# Substitutions at an antibody interface with a Bacteroidota sorting-domain protein

The target was a secretion system C-terminal sorting domain-containing protein from Bacteroidota, possibly just one domain of it. Its site lay mostly on β-strands, where hydrophobic side chains mixed with polar ones.

Target sequence: MTPLISANNLQLNEAPNVFQEKNIDKLSAYPNPLTAKTTITFFSASTQFAVFTVKNLLGKTVYINRVLANPGKNDFIFFKEKLDAGMYIYSIQTDSGIISKRLIIK

Starting antibody Fv: VH: EVQLLQSGAELVRPGALVKLSCKASGFIIFYHTIHWVKQRPEQGLEWFGWINLQNRRTIYDPKFQGKASITADTSSNTAYLQLSSLTSEDTAVYYCAGYNVLLNSLAYWGQGTSVTVSS VL: DVLMTQTPLSLPVSLGDQASISCRSSQSLQSRLGTYFLEWYLQKPGQSPKLLIYKASNRASGVPDRFSGSGSGTDFTLKISRVEAEDLGVYYCFQSKAPFGTFGGGTKLEIK

Here is the predicted structure of the unmutated complex.
Amino acid sequence: MTPLISANNLQLNEAPNVFQEKNIDKLSAYPNPLTAKTTITFFSASTQFAVFTVKNLLGKTVYINRVLANPGKNDFIFFKEKLDAGMYIYSIQTDSGIISKRLIIK
Amino acid sequence: EVQLLQSGAELVRPGALVKLSCKASGFIIFYHTIHWVKQRPEQGLEWFGWINLQNRRTIYDPKFQGKASITADTSSNTAYLQLSSLTSEDTAVYYCAGYNVLLNSLAYWGQGTSVTVSS
Amino acid sequence: DVLMTQTPLSLPVSLGDQASISCRSSQSLQSRLGTYFLEWYLQKPGQSPKLLIYKASNRASGVPDRFSGSGSGTDFTLKISRVEAEDLGVYYCFQSKAPFGTFGGGTKLEIK
């Protein structure tokens, strides 16, 4: 990291994010397939609300939770509870985007 | 249907500690956060914190930091509010409310718990 | 912090009148996806608050159609087209967009 220069010669952050980190990234569920529970993990660029959903293949929401994400890695446990075995779509949505992936419940 | 049942009225002395409860029941697939709201006699509603029952994350209004401690027992779907170092300014009705994510709103309210701090 | 300014503080009316209550926020309550985090609640004397309007303009279940919410961004209005006795109480706006929730100061709707 380059040191800051005096007030007469201001330097922006020396590593501007040339690739611009996504606001939400690295969504995963482990284990997947799950038997009883899985850990949902995602990355957040900032402190923000994130809405986690699980939908069946007909598009019906069978689980929803609004979590407050910290910058960096976030995780929480999802329990299958009364959901039937099968394929589902899980998502994390914020003000700026959404990531969705397949969740398989045994 | 979702119901929030709060614990009974408390009459306590200054400097004491009180712990209030808020038990959620019914189908609750649309909310997992319990918000706490204070209302002093003849005053408005004052939000001061919430807890997410799934991950126990809490947020407090800074002016309630140190005064209020919000916890939960996930197995019983119960949130708790502990108030410490009580003064006459803590005399109020305390409501719990459940946030419905599909409605973006506090859709479910408990009946309120009256706390009276008296010497 | 998101500041919520509610006016008027007291609103005396005759039964059957139209009533209008304003709520202004210091920050936009609209997400980039177009949804709102502005709600209206009614607290009748001796009762818990009850949800009236969610997402700025949607009536909660069981709320009569004489209640309507409108507005966008930072300016919101609750209207009651024909006030009835059961409408009396204190109305609050609330924002749920920020991690810290904020109520407006309240508007007492009362009979002249």

Residues are numbered sequentially along each chain, without an antibody numbering scheme. At the outset, target Phe49, Val51, Ile64 and Leu68 provided packing surfaces, while target Arg66 met both antibody chains. All structures and binding changes were computed, not measured. Each design was built from, and compared with, the best so far, called the reference.

## Design 1: heavy W50V + V101W

Carrying heavy W50V + V101W, the antibody was greatly impaired in predicted binding and could not be placed reliably. Heavy Trp50 had covered target Phe49 and Leu68, while heavy Val101 had nestled against target Val51, Ile64 and Arg66. The pair may have emptied one space and crowded another.

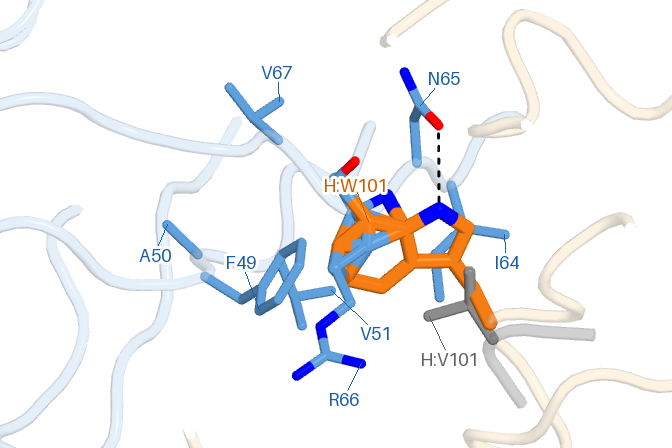
Heavy V101W near target Val51, Ile64 and Arg66, with the old side chain gray, the new one orange and target residues blue. These views use one predicted model apiece and draw its polar contacts as dashes; the description keeps to bonds found in a majority of the models.

## Design 2: heavy F30L + light F37L

For heavy F30L + light F37L, the computed call was far worse, with no dependable binding mode. Heavy Phe30 had only grazed target Ile64, and light Phe37 target Arg66, so direct contacts explained little of the loss.

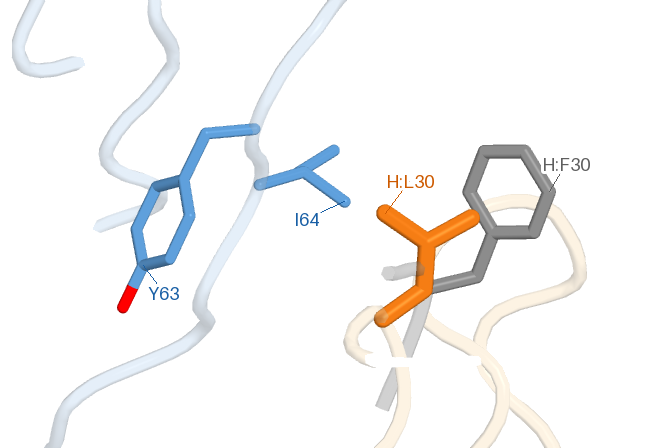
Heavy F30L, overlaid on the reference pose, near target Tyr63 and Ile64.

## Design 3: heavy R57K + light R32K

In the heavy R57K + light R32K variant, the predicted interaction was roughly preserved, and the reference stayed. Heavy Lys57 lost arginine's hydrogen bond to the target Leu68 backbone, but still lay against that residue and bonded to target Asn70. Light Lys32 kept its packing and backbone hydrogen bond with target Asp95. Lysine, also long and positive, apparently sufficed.

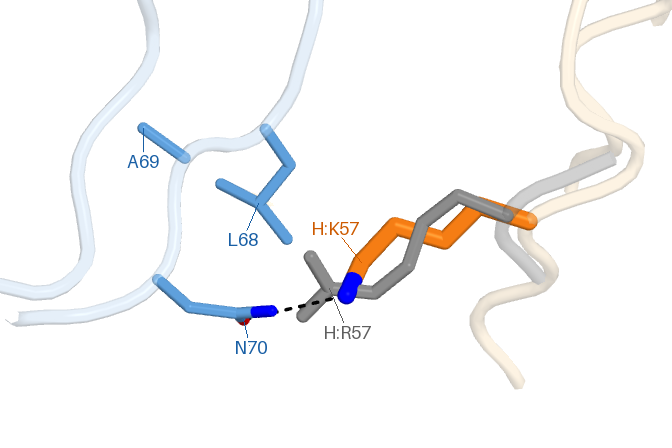
Heavy R57K beside target Leu68 and Asn70.

## Design 4: light S96E + K97V

The modelled verdict on light S96E + K97V was detrimental. In CDR-L3, Glu96 replaced a backbone hydrogen bond to target Arg66 with a salt bridge and touched target Phe49, while Val97 lost lysine's faint contacts. The antibody shifted, bringing light Ala98 onto target Gln48 and Phe49 but separating heavy Arg57, light Leu33 and light Pro99 from target Asn70, Gln93 and Phe49, respectively. Those losses may have outweighed the new charge pair.

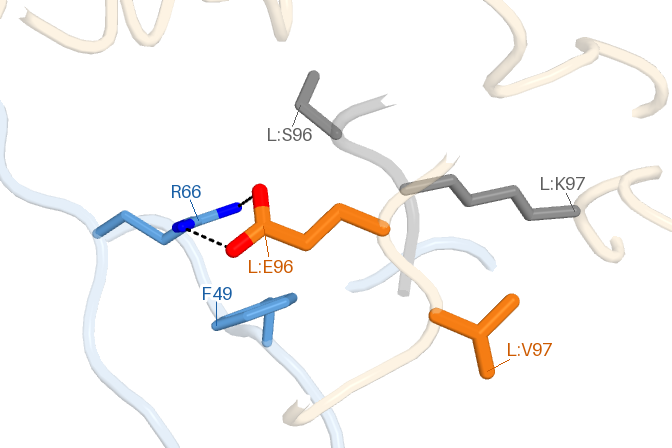
Light S96E + K97V near target Phe49 and Arg66.

## Design 5: heavy Y99L + light F37L

Predicted affinity for heavy Y99L + light F37L was severely compromised, and the pose was uncertain. Heavy Tyr99 in CDR-H3 had pressed against and hydrogen-bonded to target Arg66, with light Phe37 nearby. Leucines offer neither a hydroxyl nor the aromatic faces that often suit arginine.

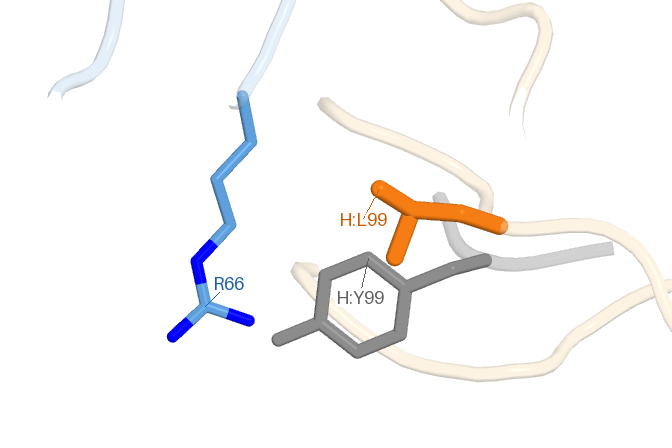
Heavy Y99L, overlaid on the reference pose, beside target Arg66.

## Design 6: heavy H32L + T33Q

Given heavy H32L + T33Q, the antibody was expected to bind far worse, and no convincing complex emerged. In CDR-H1, His32 had rested on target Tyr63 and Asn65, and Thr33 had brushed target Arg66. Leucine may have suited that polar surface poorly, or glutamine may have lacked room.

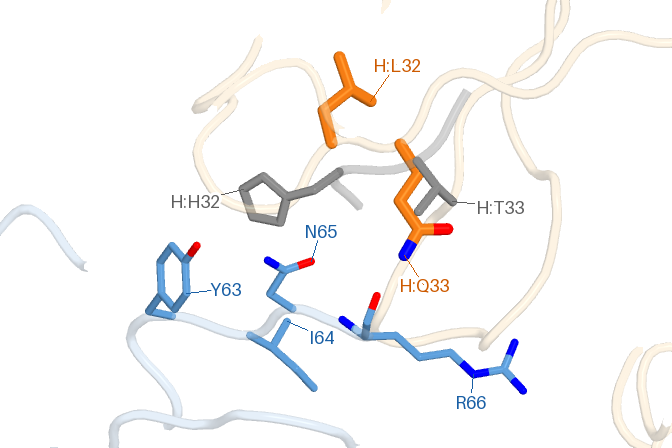
Heavy H32L + T33Q, overlaid on the reference pose, near target Tyr63, Asn65 and Arg66.

## Design 7: heavy H32I + Y99F

With heavy H32I + Y99F, predicted binding was impaired and the placement unreliable. Heavy Phe99 kept the ring but lacked the hydroxyl, the likely partner of target Arg66. Removing heavy His32 from target Tyr63 and Asn65 could equally have mattered.

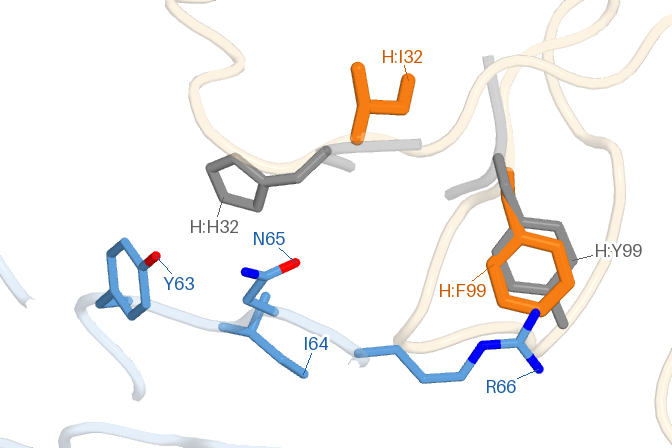
Heavy H32I + Y99F near target Tyr63, Asn65 and Arg66.

## Design 8: heavy F30M + R57K

The prediction for heavy F30M + R57K came out worse. Neither new residue held a steady contact, so the faint touch on target Ile64 and the links to target Leu68 and Asn70 disappeared. Heavy Lys57 had reached the latter two in design 3, suggesting that its behavior depended on context.

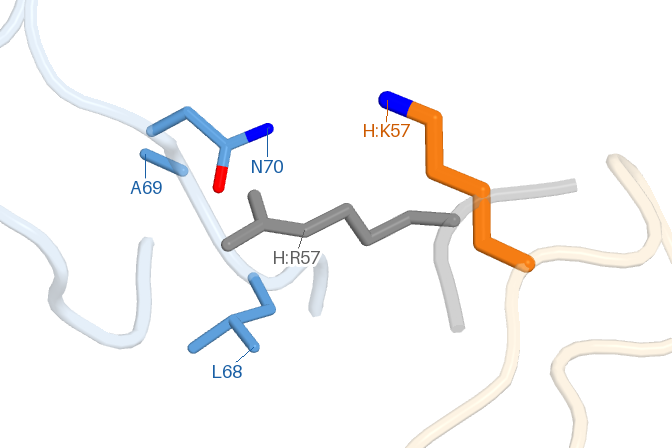
Heavy R57K with target Leu68, Ala69 and Asn70.

## Design 9: heavy V101Y + light S96W

In the heavy V101Y + light S96W variant, the modelled interaction was greatly weakened, leaving no trustworthy pose. Both original residues were small and met target Arg66, heavy Val101 by packing and light Ser96 through a backbone hydrogen bond. Large rings probably crowded this region.

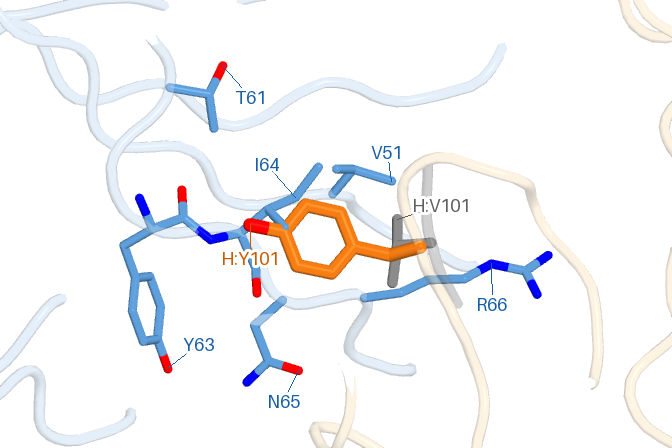
Heavy V101Y, overlaid on the reference pose, near target Val51, Ile64 and Arg66.

## Design 10: heavy L102Y + light S31D

The computed verdict on heavy L102Y + light S31D was strongly detrimental, with the complex unresolved. Heavy Leu102 had leaned on target Ile64, and light Ser31 had skimmed target Asp95. Tyrosine may have been too bulky, or the two aspartates may have repelled each other.

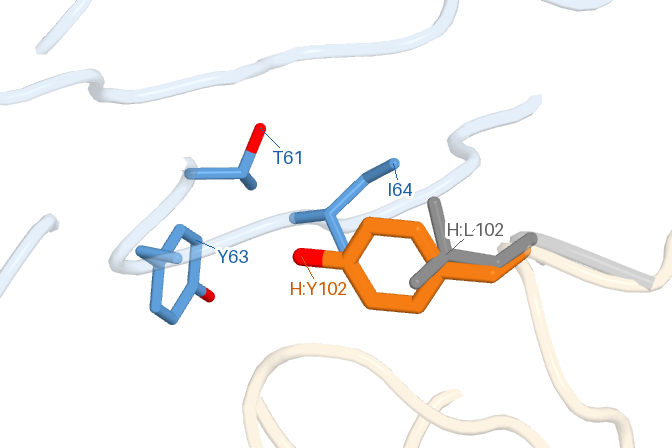
Heavy L102Y, overlaid on the reference pose, near target Tyr63 and Ile64.

## Design 11: heavy I29M + V101I

Expected affinity for heavy I29M + V101I fell sharply, and the antibody found no clear position. Heavy Ile29 had scarcely reached target Ile64, but might have supported its own loop. Alternatively, one extra carbon at heavy position 101 may have been too much against target Val51, Ile64 and Arg66.

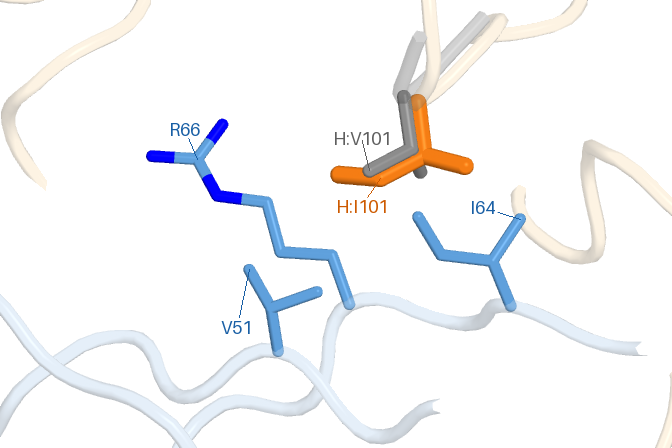
Heavy V101I among target Val51, Ile64 and Arg66.

## Design 12: heavy F30Y + light R32K

Given heavy F30Y + light R32K, the antibody was predicted to bind far better, and it became the reference. Where heavy Phe30 had grazed target Ile64, Tyr30 hydrogen-bonded to the target Ile77 backbone and lay against target Phe79. Heavy Tyr31 gained packing and a hydrogen bond with target Glu81, and heavy Asn55 met target Val67.

Light Lys32 kept arginine's contacts with target Asp95. The added hydroxyl plausibly anchored CDR-H1 to a further strand, although neither substitution was tested alone.

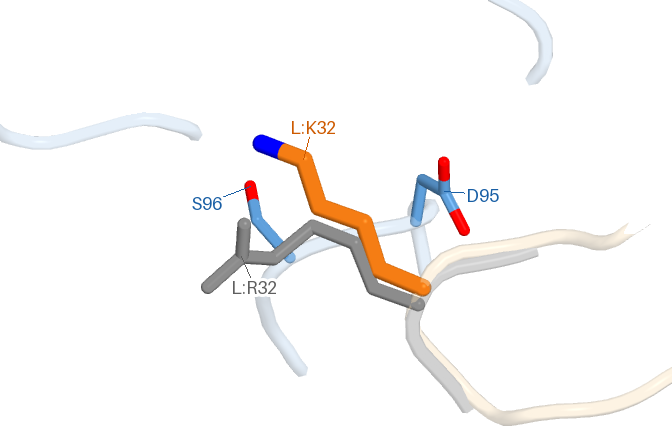
Light R32K beside target Asp95 and target Ser96.

## Design 13: heavy Y30F + light A98V

Carrying heavy Y30F + light A98V, the antibody fell far below the new reference in predicted binding. Heavy Phe30 left target Ile77 and Phe79 for Ile64, heavy Tyr31 lost target Glu81, and heavy Gln54 lost target Phe76. New contacts from heavy Ile29 and Asn52 to target Val62 and Asn65 did not compensate. Light Val98, like alanine, hardly met target Phe49. This again suggested a role for the hydroxyl without isolating it.

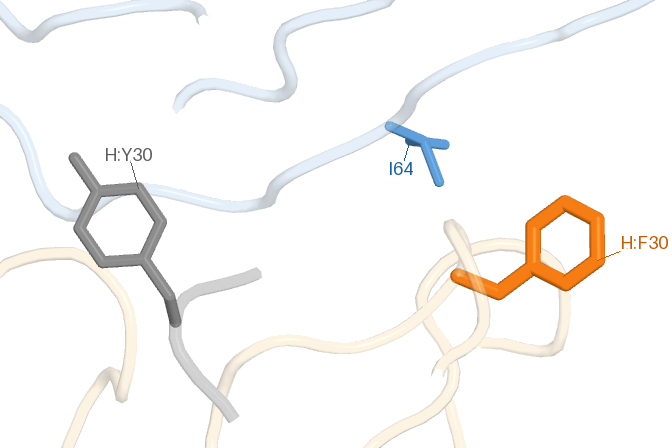
Heavy Y30F near target Ile64, with the reference overlaid on the new pose.

## Design 14: light S31Y + S96L

For light S31Y + S96L, the modelled call was far worse, without a credible pose. Light Ser31 had sat at the edge of target Asp95, and light Ser96 had bonded to target Arg66. That backbone hydrogen bond did not require serine, but larger side chains may have prevented a close approach.

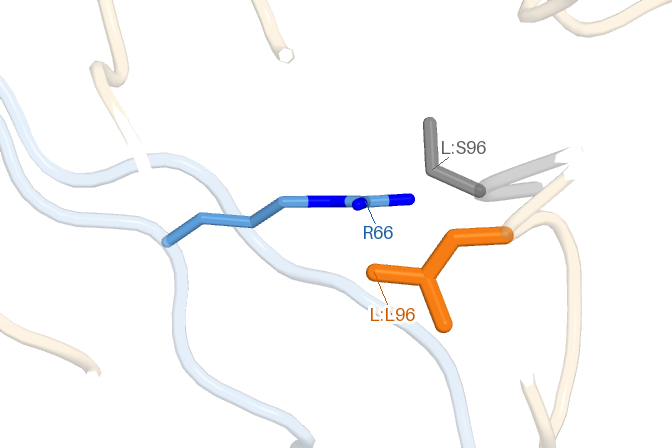
Light S96L, overlaid on the reference pose, beside target Arg66.

## Design 15: heavy Y31M + L102N

In the heavy Y31M + L102N variant, the predicted interaction was much weakened and its geometry uncertain. Heavy Tyr31 had contacted target Tyr63 and hydrogen-bonded to target Glu81, a bond methionine's side chain could not donate. Polar asparagine probably also matched target Ile64 less well than heavy Leu102 had.

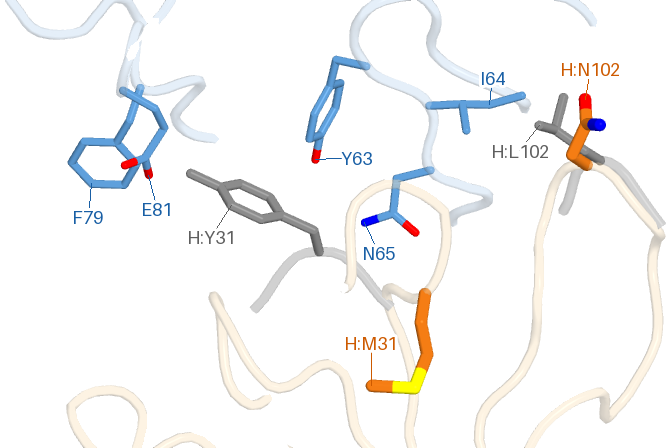
Heavy Y31M + L102N, overlaid on the reference pose, near target Tyr63, Ile64 and Glu81.

## Design 16: heavy R57K + T58I

The computed verdict on heavy R57K + T58I was beneficial, and both CDR-H2 substitutions were kept. Heavy Lys57 retained packing with target Leu68 and the bond to target Asn70, but lost the Leu68 backbone bond. Heavy Ile58, like threonine, made no lasting contact, while heavy Asn52 gained a hydrogen bond to target Asn65. The loop may have settled differently, since the substituted residues' contacts did not explain the gain.

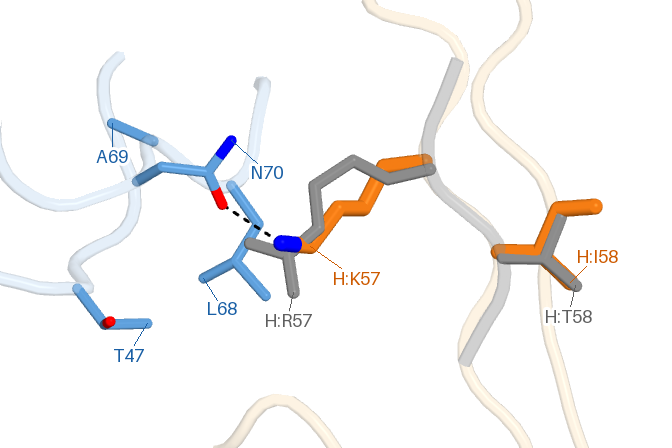
Heavy R57K + T58I near target Leu68 and Asn70.

## What the predictions favored

Design 16 was the best overall. It carried heavy F30Y + R57K + T58I and light R32K, and had a confidently modelled interface with far better predicted binding than the start.

Final antibody Fv: VH: EVQLLQSGAELVRPGALVKLSCKASGFIIYYHTIHWVKQRPEQGLEWFGWINLQNRKIIYDPKFQGKASITADTSSNTAYLQLSSLTSEDTAVYYCAGYNVLLNSLAYWGQGTSVTVSS VL: DVLMTQTPLSLPVSLGDQASISCRSSQSLQSKLGTYFLEWYLQKPGQSPKLLIYKASNRASGVPDRFSGSGSGTDFTLKISRVEAEDLGVYYCFQSKAPFGTFGGGTKLEIK

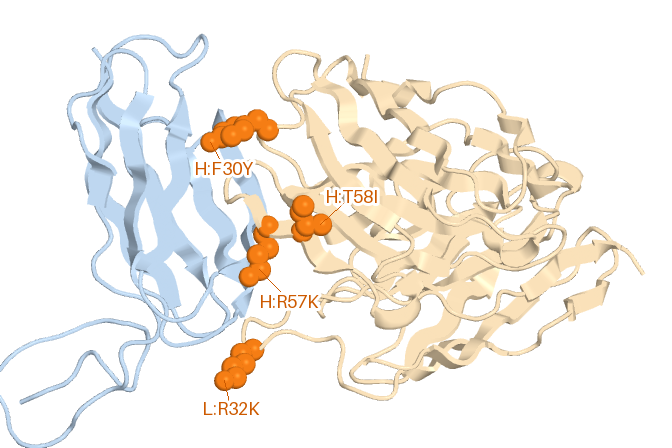
The final complex, with the target pale blue, the antibody pale orange and side chains that differ from the start as orange spheres.

Because substitutions came in pairs, preferences at single positions remained inferences. The predictions favored tyrosines at heavy 30 and 31, hydrogen-bonding to target Ile77 and Glu81. They favored hydrophobic cover from heavy Trp50 and light Pro99 over target Phe49 and Leu68, and from heavy Val101 and Leu102 over target Ile64. Target Arg66 was best served by aromatic heavy Tyr99 and light Phe37 alongside small light Ser96. Polar heavy Asn52, Gln54 and Asn55 bonded to the target's strands, and lysine could serve at heavy 57 and light 32.

The predictions disfavored pairs that enlarged heavy Val101, light Ser31 or light Ser96, replaced heavy His32 or Leu102, or removed the aromatic rings lining the interface.